Side-chain edits at the interface of a nanobody and a Streptomyces ArsR family regulator

An aspartate, lying in a helix between arginines and nonpolar residues, is the most distinctive residue of this site on the target, an ArsR family transcriptional regulator from Streptomyces. The binder is a nanobody (VHH). All structures and binding outcomes here are computed predictions, and none comes from an experiment.

Target sequence: MAPASVATAGADAAQAGCSHTDTVARFFRALSDPTRLMLLEFILRGERTSAECVEHAGISQPRVSVHLSCLVDCGYVTARRDGKKLRYSVGDRRVADLVVLARALAADNASALDCCPRIPGTGSRDDAPAHPAP

Starting nanobody: EVQLVESGGGLVQPGGSLRLSCAASDYSLSDFIVGWYRQAPGKGREFVAAILYLGTTLYADSVKGRFTISRDNSKNTVYLQMNSLRAEDTAVYYCAAARFLGPDMDYWGQGTQVTVSS

Predicted starting complex, target first:
Amino acid sequence: MAPASVATAGADAAQAGCSHTDTVARFFRALSDPTRLMLLEFILRGERTSAECVEHAGISQPRVSVHLSCLVDCGYVTARRDGKKLRYSVGDRRVADLVVLARALAADNASALDCCPRIPGTGSRDDAPAHPAP
Amino acid sequence: EVQLVESGGGLVQPGGSLRLSCAASDYSLSDFIVGWYRQAPGKGREFVAAILYLGTTLYADSVKGRFTISRDNSKNTVYLQMNSLRAEDTAVYYCAAARFLGPDMDYWGQGTQVTVSS
């Protein structure tokens, strides 16, 4: 862990790691990418291979691999080895509840969220396909 | 295969109460999100209530404050307590279960008729 006294305000947000608020903020930030959220929802409906995730997402395999690694590292999904394949599933049912509640709350506020000038769309940075969209 | 059996429907006067039950065999309902849906004649099926894995409840606006969903894991049963019933609550009520709440639930019961009539 980097020393807290060396970190600036922005670096503290990115590098602190030990702050309870920062940890929770990072947890939610993992879901702020529309492609990663779509993949999580796809896996919530059933166990998936990386190939199935690539087909579903319609972006390059390396881009999908980064999203899946993030979901695993942040605790949203688990991976199991099945021969040469990895299969992804959600092992903690609290993740399903979290996503359902987020969808319900977002639906209640859809007009405000879709037009909110203070929270710009997050997908433009990570959602640009490495390949032409299917 | 999860089989869901609803019970508790019937004829009731406006302002009355009914309690619907949804029981499962072979599988624990605590392994699923469980919901109640209803379908009036000539209309589409609509969401009524759901109980999530940790016990959080969701309700359609039309039933909030009148209906209560609950789960008794010892009886492997989910209930829908319906109070202050109105004529517009007349419908076939379906229990449904799924690993994740979505437009199509994985398993559906056969339905139980609720009729609110003076």

Numbering is sequential along each chain and follows no antibody scheme. At the start, that aspartate, target Asp97, meets Leu52, Tyr53 and Leu54 of the binder's CDR2 loop. Asp31 of CDR1 forms a salt bridge with target Arg93, and Phe100 of CDR3 lies between this helix and target Leu44 and Arg45. Each trial edits the running best, initially this design, and is compared with it.

Trial 1. With Y53W and F100Y, the nanobody is predicted to bind far worse. Beforehand, binder Tyr53 rests on target Arg93, Ala96 and Asp97, and binder Phe100 on target Leu44, Arg45, Ala96, Val99, Val100 and Arg103. The variant cannot be placed reliably. Either enlarged side chain might fit poorly, and both edits are dropped.

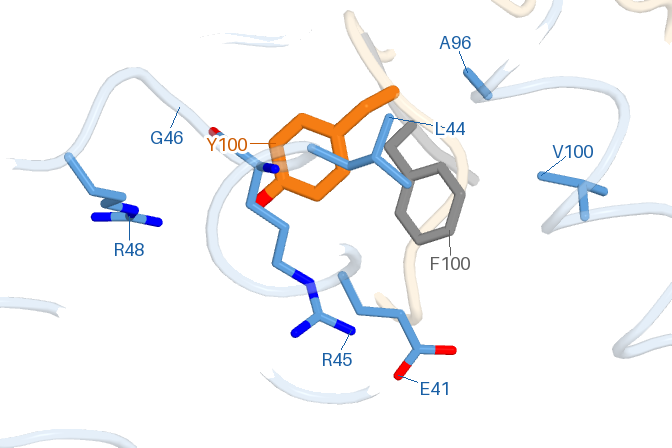
F100Y, laid onto the earlier pose near target Glu41, Leu44 and Arg45, with the old side chain gray, the new one orange and target residues blue. In every panel, a dashed line is a polar contact in that particular model; the description keeps to bonds found in a majority of the models.

Trial 2. L52F and L101V together make predicted binding much weaker. Binder Leu52 lies against target Asp97, Val100 and Leu101, while the binder's own Leu101, in CDR3, touches target Val100 and has a backbone hydrogen bond to target Arg103. No dependable pose emerges to show which edit does the harm, and neither is kept.

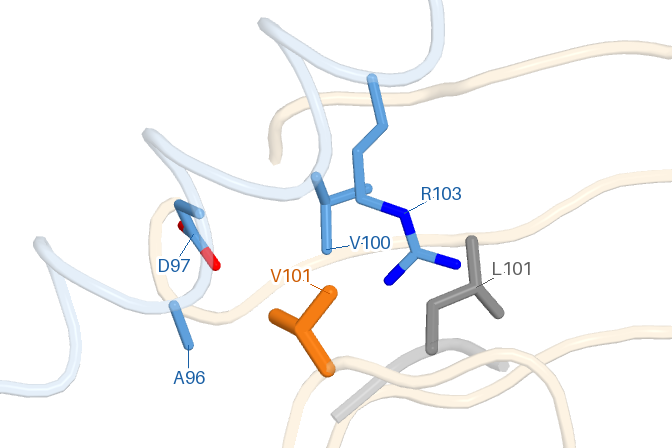
L101V, laid onto the earlier pose beside target Val100 and Arg103.

Trial 3. G102Y, in CDR3, raises predicted affinity. The glycine only grazes target Arg103, whereas the tyrosine packs against target Val100 and Arg103. Binder residues 100, 102 and 104 gain backbone hydrogen bonds to target Arg45, and binder Pro103 settles against it, while binder Phe100 and Leu101 lose contacts with target Arg103. Replacing a flexible glycine probably helps seat the loop on Arg45. This variant becomes the running best.

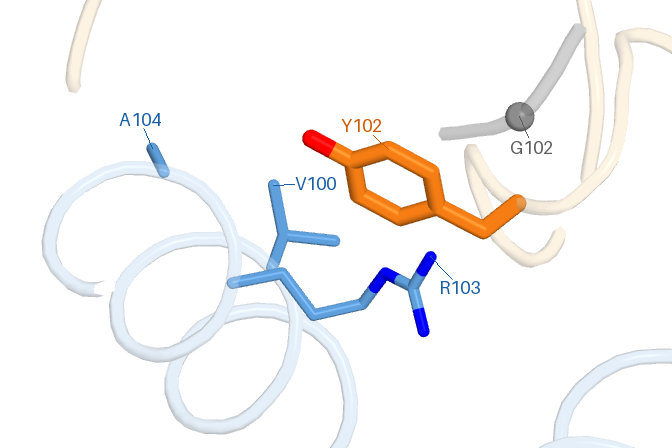
G102Y with target Val100, Arg103 and Ala104.

Trial 4. When F100Y is paired with L101V, the modelled interaction gets stronger, and both edits are carried forward. Binder Tyr100 keeps most of the ring's packing and gains a hydrogen bond to target Glu41, though its Ala96 contact and backbone bond to Arg45 lapse. Binder Val101 holds target Val100 and reaches Pro134, while binder Tyr102 leaves Val100. A hydroxyl suits the glutamate's carboxylate, but neither edit is isolated. The result casts suspicion on Y53W and L52F in the first two trials, although those designs lack Tyr102.

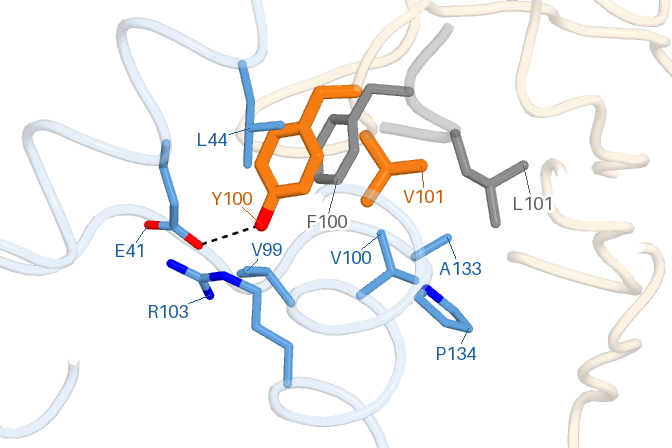
F100Y and L101V with target Glu41, Leu44, Val100 and Pro134.

Trial 5. After Y53R and Y100D, predicted affinity falls steeply. Two well-packed binder rings are removed, and the model finds no trustworthy pose. In the old arrangement, the arginine would face target Arg93 and the aspartate target Glu41, so repulsion may add to the lost packing. The running best stands.

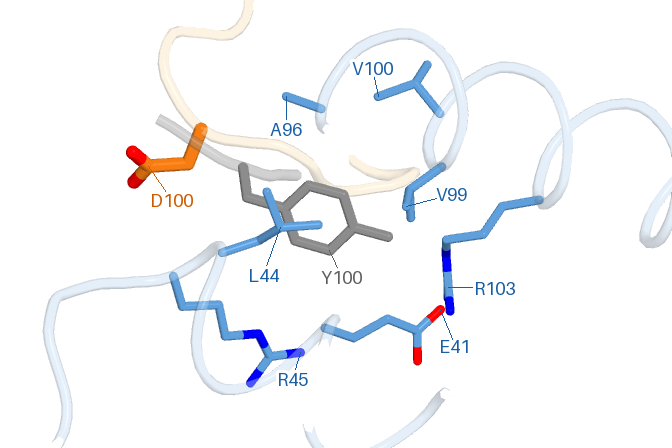
Y100D among target Glu41, Leu44, Arg45 and Val99.

Trial 6. Y102G restores the glycine and is predicted to bind far worse, so the tyrosine stays. Its packing against target Arg103 gives way to a glancing contact with target Arg45. Binder Tyr100 stops packing against target Glu41, binder Asp106 loses a salt bridge to Arg45, and binder Asp61 approaches the like-charged target Asp108. Tyr102 thus appears to support contacts well beyond its own.

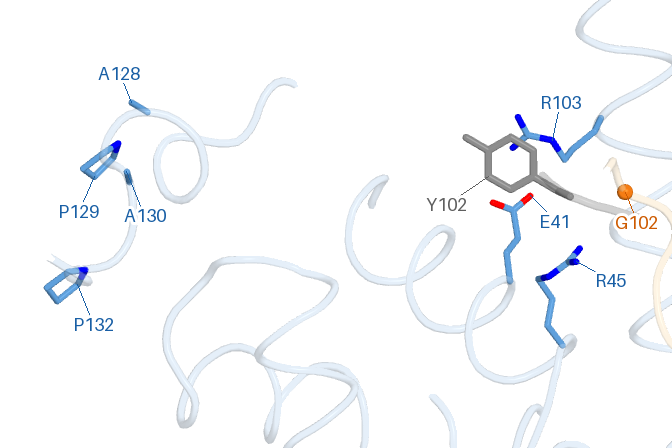
Y102G with target Glu41, Arg45 and Arg103.

Trial 7. L54V with Y102P leaves the modelled interaction much weaker, and both are discarded. Binder Val54 retains the leucine's contact with target Arg94 and backbone hydrogen bond to target Asp97, and binder Pro102 still touches target Arg103. The contacts do not explain the loss, though proline's restricted backbone might strain CDR3.

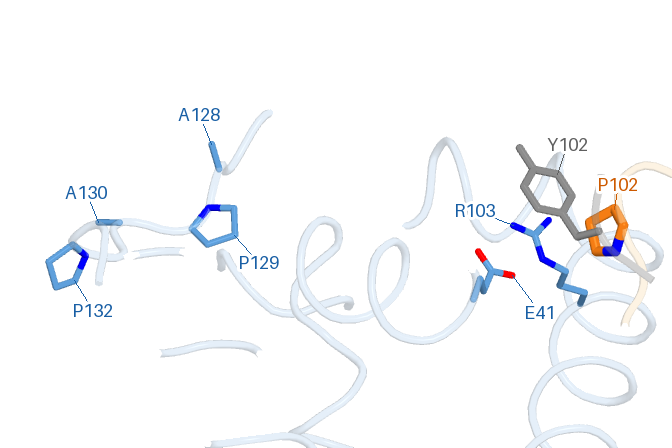
Y102P with target Glu41, Arg103 and Pro132.

Trial 8. L52P alone sharply lowers predicted affinity and is rejected. The binder leucine covers target Asp97, Val100 and Leu101, whereas the proline variant has no reliable placement. Proline has less reach and no backbone NH, so it may both uncover this largely nonpolar patch and distort CDR2.

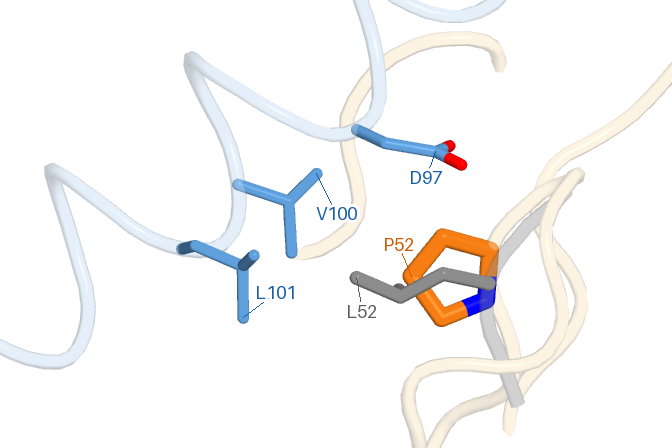
L52P beside target Asp97, Val100 and Leu101.

Trial 9. R99K, in CDR3, leaves predicted binding about the same. The binder arginine only brushes target Leu44 and Ala96, and the lysine does likewise, also skimming target Arg45. Exchanging one long, positive side chain for another at the margin of the interface seems to matter little. Arginine is retained.

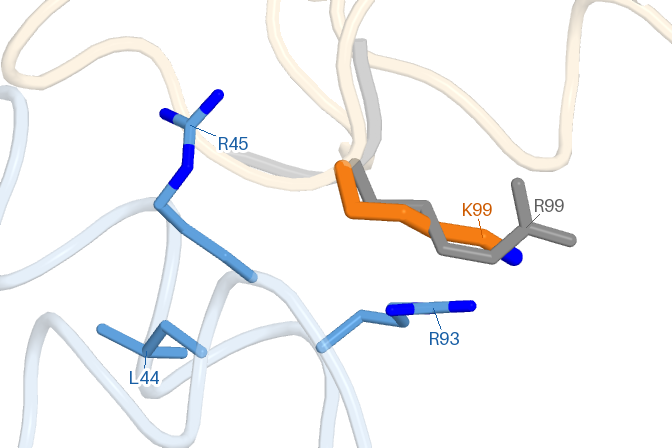
R99K near target Leu44, Arg45 and Arg93.

Trial 10. The CDR2 edits L54E and T56F give a design that is predicted to bind better and becomes the running best. Binder Glu54 keeps the contact with target Arg94 and the backbone hydrogen bond to target Asp97, despite bringing a like charge near that aspartate. Binder Phe56 replaces threonine against target Leu101, and binder Tyr100 picks up target Ala96. The phenyl ring may cover the leucine better, and the glutamate may suit the nearby arginine, but their contributions cannot be separated.

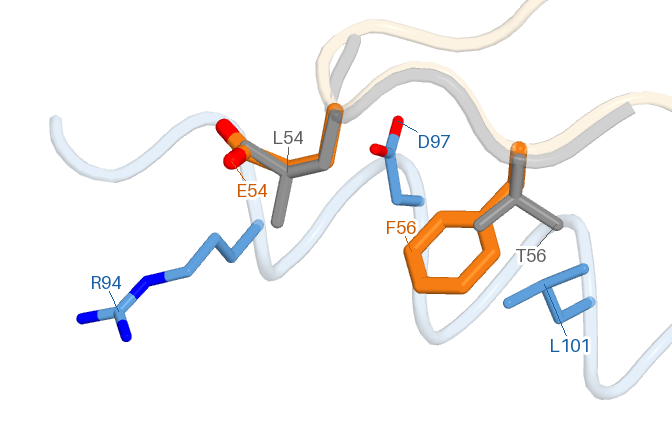
L54E and T56F with target Arg94, Asp97 and Leu101.

Trial 11. With Y53N and F56E, predicted binding is far weaker. Binder Tyr53 and Phe56 cover parts of the target helix from Arg93 to Leu101, but neither replacement holds a steady contact, and the nanobody shifts position. Smaller polar side chains presumably cannot supply the same packing. Both rings are kept.

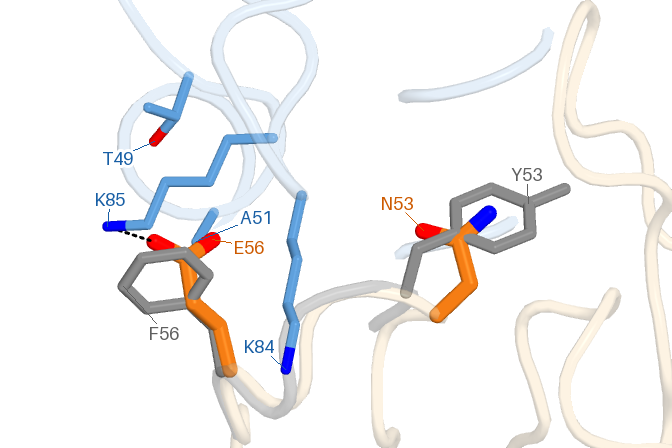
Y53N and F56E, with the old binder laid onto the new pose near target Thr49, Ala51, Lys84 and Lys85.

Trial 12. I33K and D104L greatly weaken the modelled interaction and are set aside. Binder Ile33, in CDR1, lies at the fringe of target Asp97 and Val100, and binder Asp104 has a backbone hydrogen bond to target Arg45. The variant's pose is too uncertain to interpret, and these modest earlier contacts do not identify the cause.

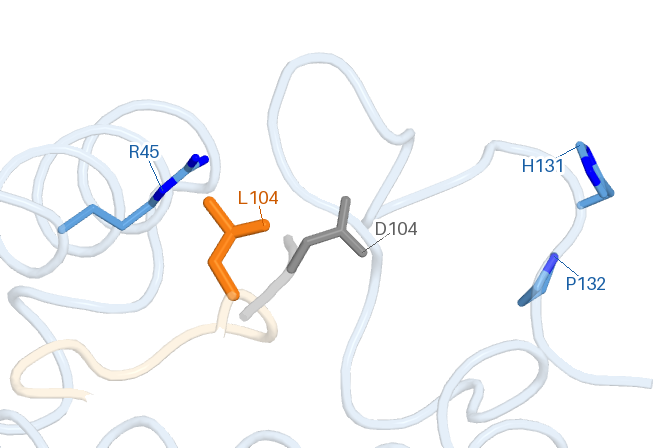
D104L near target Arg45, His131 and Pro132.

Trial 13. Combining Y53F with D104R makes predicted affinity fall a long way. Binder Phe53 preserves the tyrosine's contacts, but binder Arg104 trades the backbone bond to target Arg45 for packing against target Ala133. The pose moves, and although some packing appears elsewhere, binder Tyr100 loses its hydrogen bonds to target Glu41 and Arg45. Charge reversal near Arg45 is the likelier cause, though it is not tested alone. Neither edit is adopted.

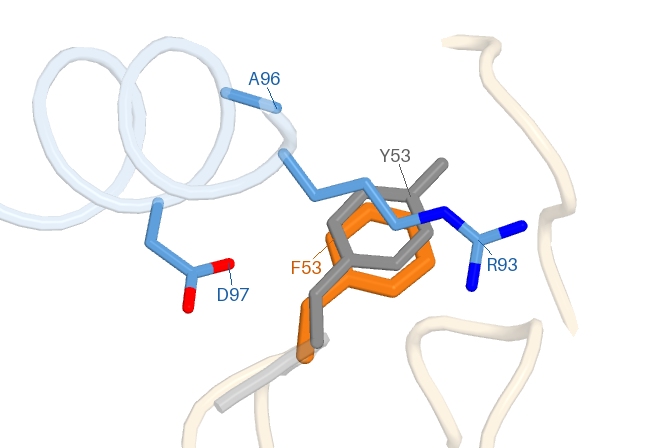
Y53F against target Arg93, Ala96 and Asp97.

Trial 14. The variant carrying Y53R and Y100H is predicted to bind much worse and is dropped. It has no convincing pose to compare with the extensive contacts of the two binder tyrosines. Arginine again risks repulsion from target Arg93, and histidine may be too short and polar to reach target Glu41 while covering Leu44, Val99 and Val100.

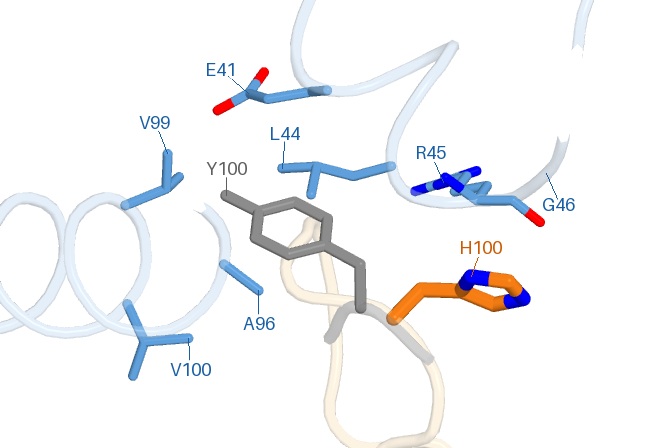
Y100H among target Glu41, Leu44, Val99 and Val100.

Trial 15. Under L52F and Y53F, the modelled interaction gets far weaker, leaving the running best unchanged. Both original binder residues sit against target Asp97, and the variant cannot be positioned with confidence. Since Phe53 keeps its contacts in trial 13 and L52F also features in trial 2, crowding at binder position 52 is a plausible but unproven explanation.

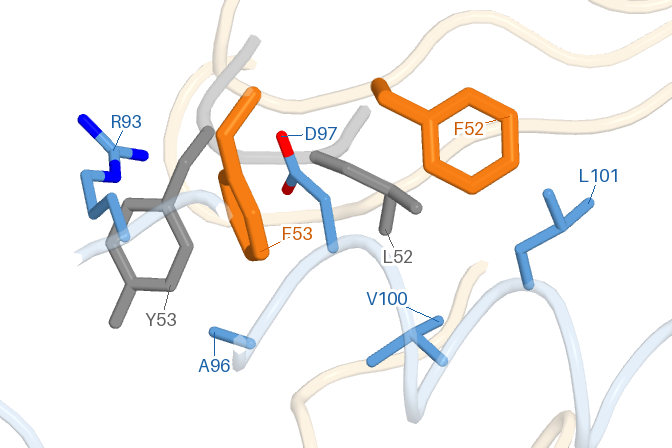
L52F and Y53F with target Arg93, Asp97, Val100 and Leu101.

Trial 16. Y100E by itself makes predicted binding much weaker and is not kept. Binder Tyr100 packs against target Leu44, Ala96, Val99 and Val100 while hydrogen bonding to Glu41, whereas the glutamate variant yields no credible complex. A carboxylate is probably ill suited to a nonpolar surface bordered by another acid.

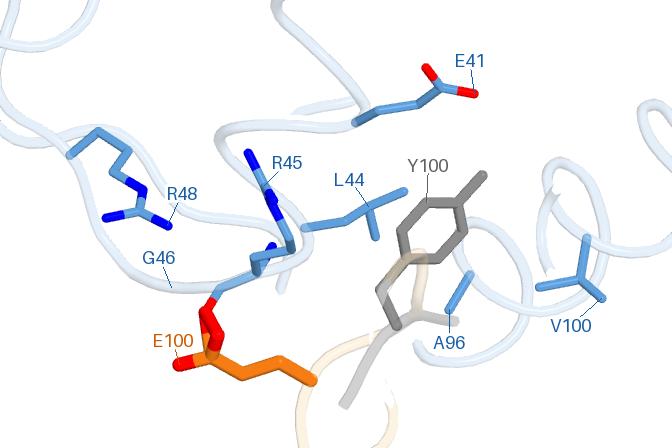
Y100E with target Glu41, Leu44, Arg45 and Val100.

Trial 17. E54L and Y100F restore two starting residues, and predicted affinity falls, though less steeply than in the other losses. Binder Leu54 keeps the contacts with target Arg94 and Asp97 without the like-charge pairing. Binder Phe100 retains most of the packing but loses target Ala96 and the hydrogen bond to Glu41. This fits a useful role for the hydroxyl, although position 54 may also contribute. Neither reversal is kept.

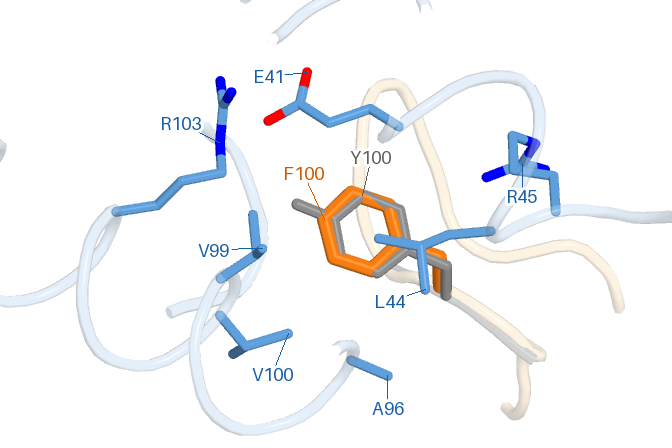
Y100F with target Glu41, Leu44, Arg45 and Ala96.

The overall best is the design from trial 10, carrying L54E, T56F, F100Y, L101V and G102Y. It is predicted to bind far better than the start, and its interface is modelled with confidence.

Final nanobody: EVQLVESGGGLVQPGGSLRLSCAASDYSLSDFIVGWYRQAPGKGREFVAAILYEGFTLYADSVKGRFTISRDNSKNTVYLQMNSLRAEDTAVYYCAAARYVYPDMDYWGQGTQVTVSS

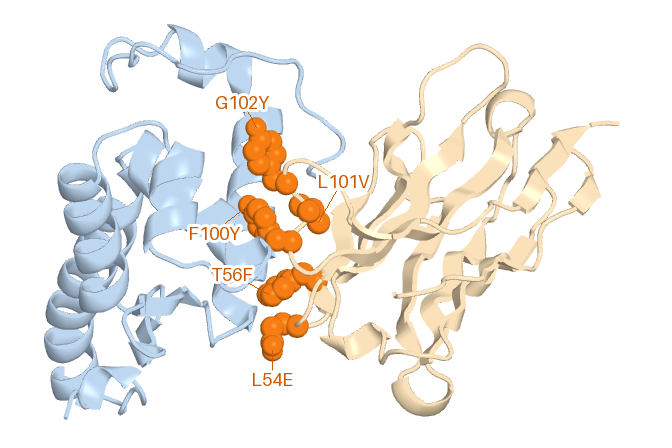
The final complex, with the target pale blue, the binder pale orange and side chains that differ from the start as orange spheres.

The predictions favor a binder that holds two neighboring patches. In CDR3, they favor tyrosine at position 100, with its ring on target Leu44, Ala96, Val99 and Val100 and a hydrogen bond to Glu41. They also favor tyrosine at position 102, against target Arg103, the only gain traced to a single edit. Around these, backbone hydrogen bonds and binder Asp106 engage target Arg45.

Along the helix bearing target Asp97, the predictions favor leucine at binder position 52 and tyrosine at 53, with glutamate at 54 and phenylalanine at 56 supported as a pair. Binder Asp31 pairs with target Arg93 but is never varied, and binder position 99 accepts arginine or lysine.

The predictions disfavor proline at binder position 52, an acid at 100 and glycine at 102. On the weaker evidence of paired edits, they also disfavor phenylalanine at 52, trading the rings at 53 and 56 for polar or charged side chains, and a positive charge at 104, near target Arg45.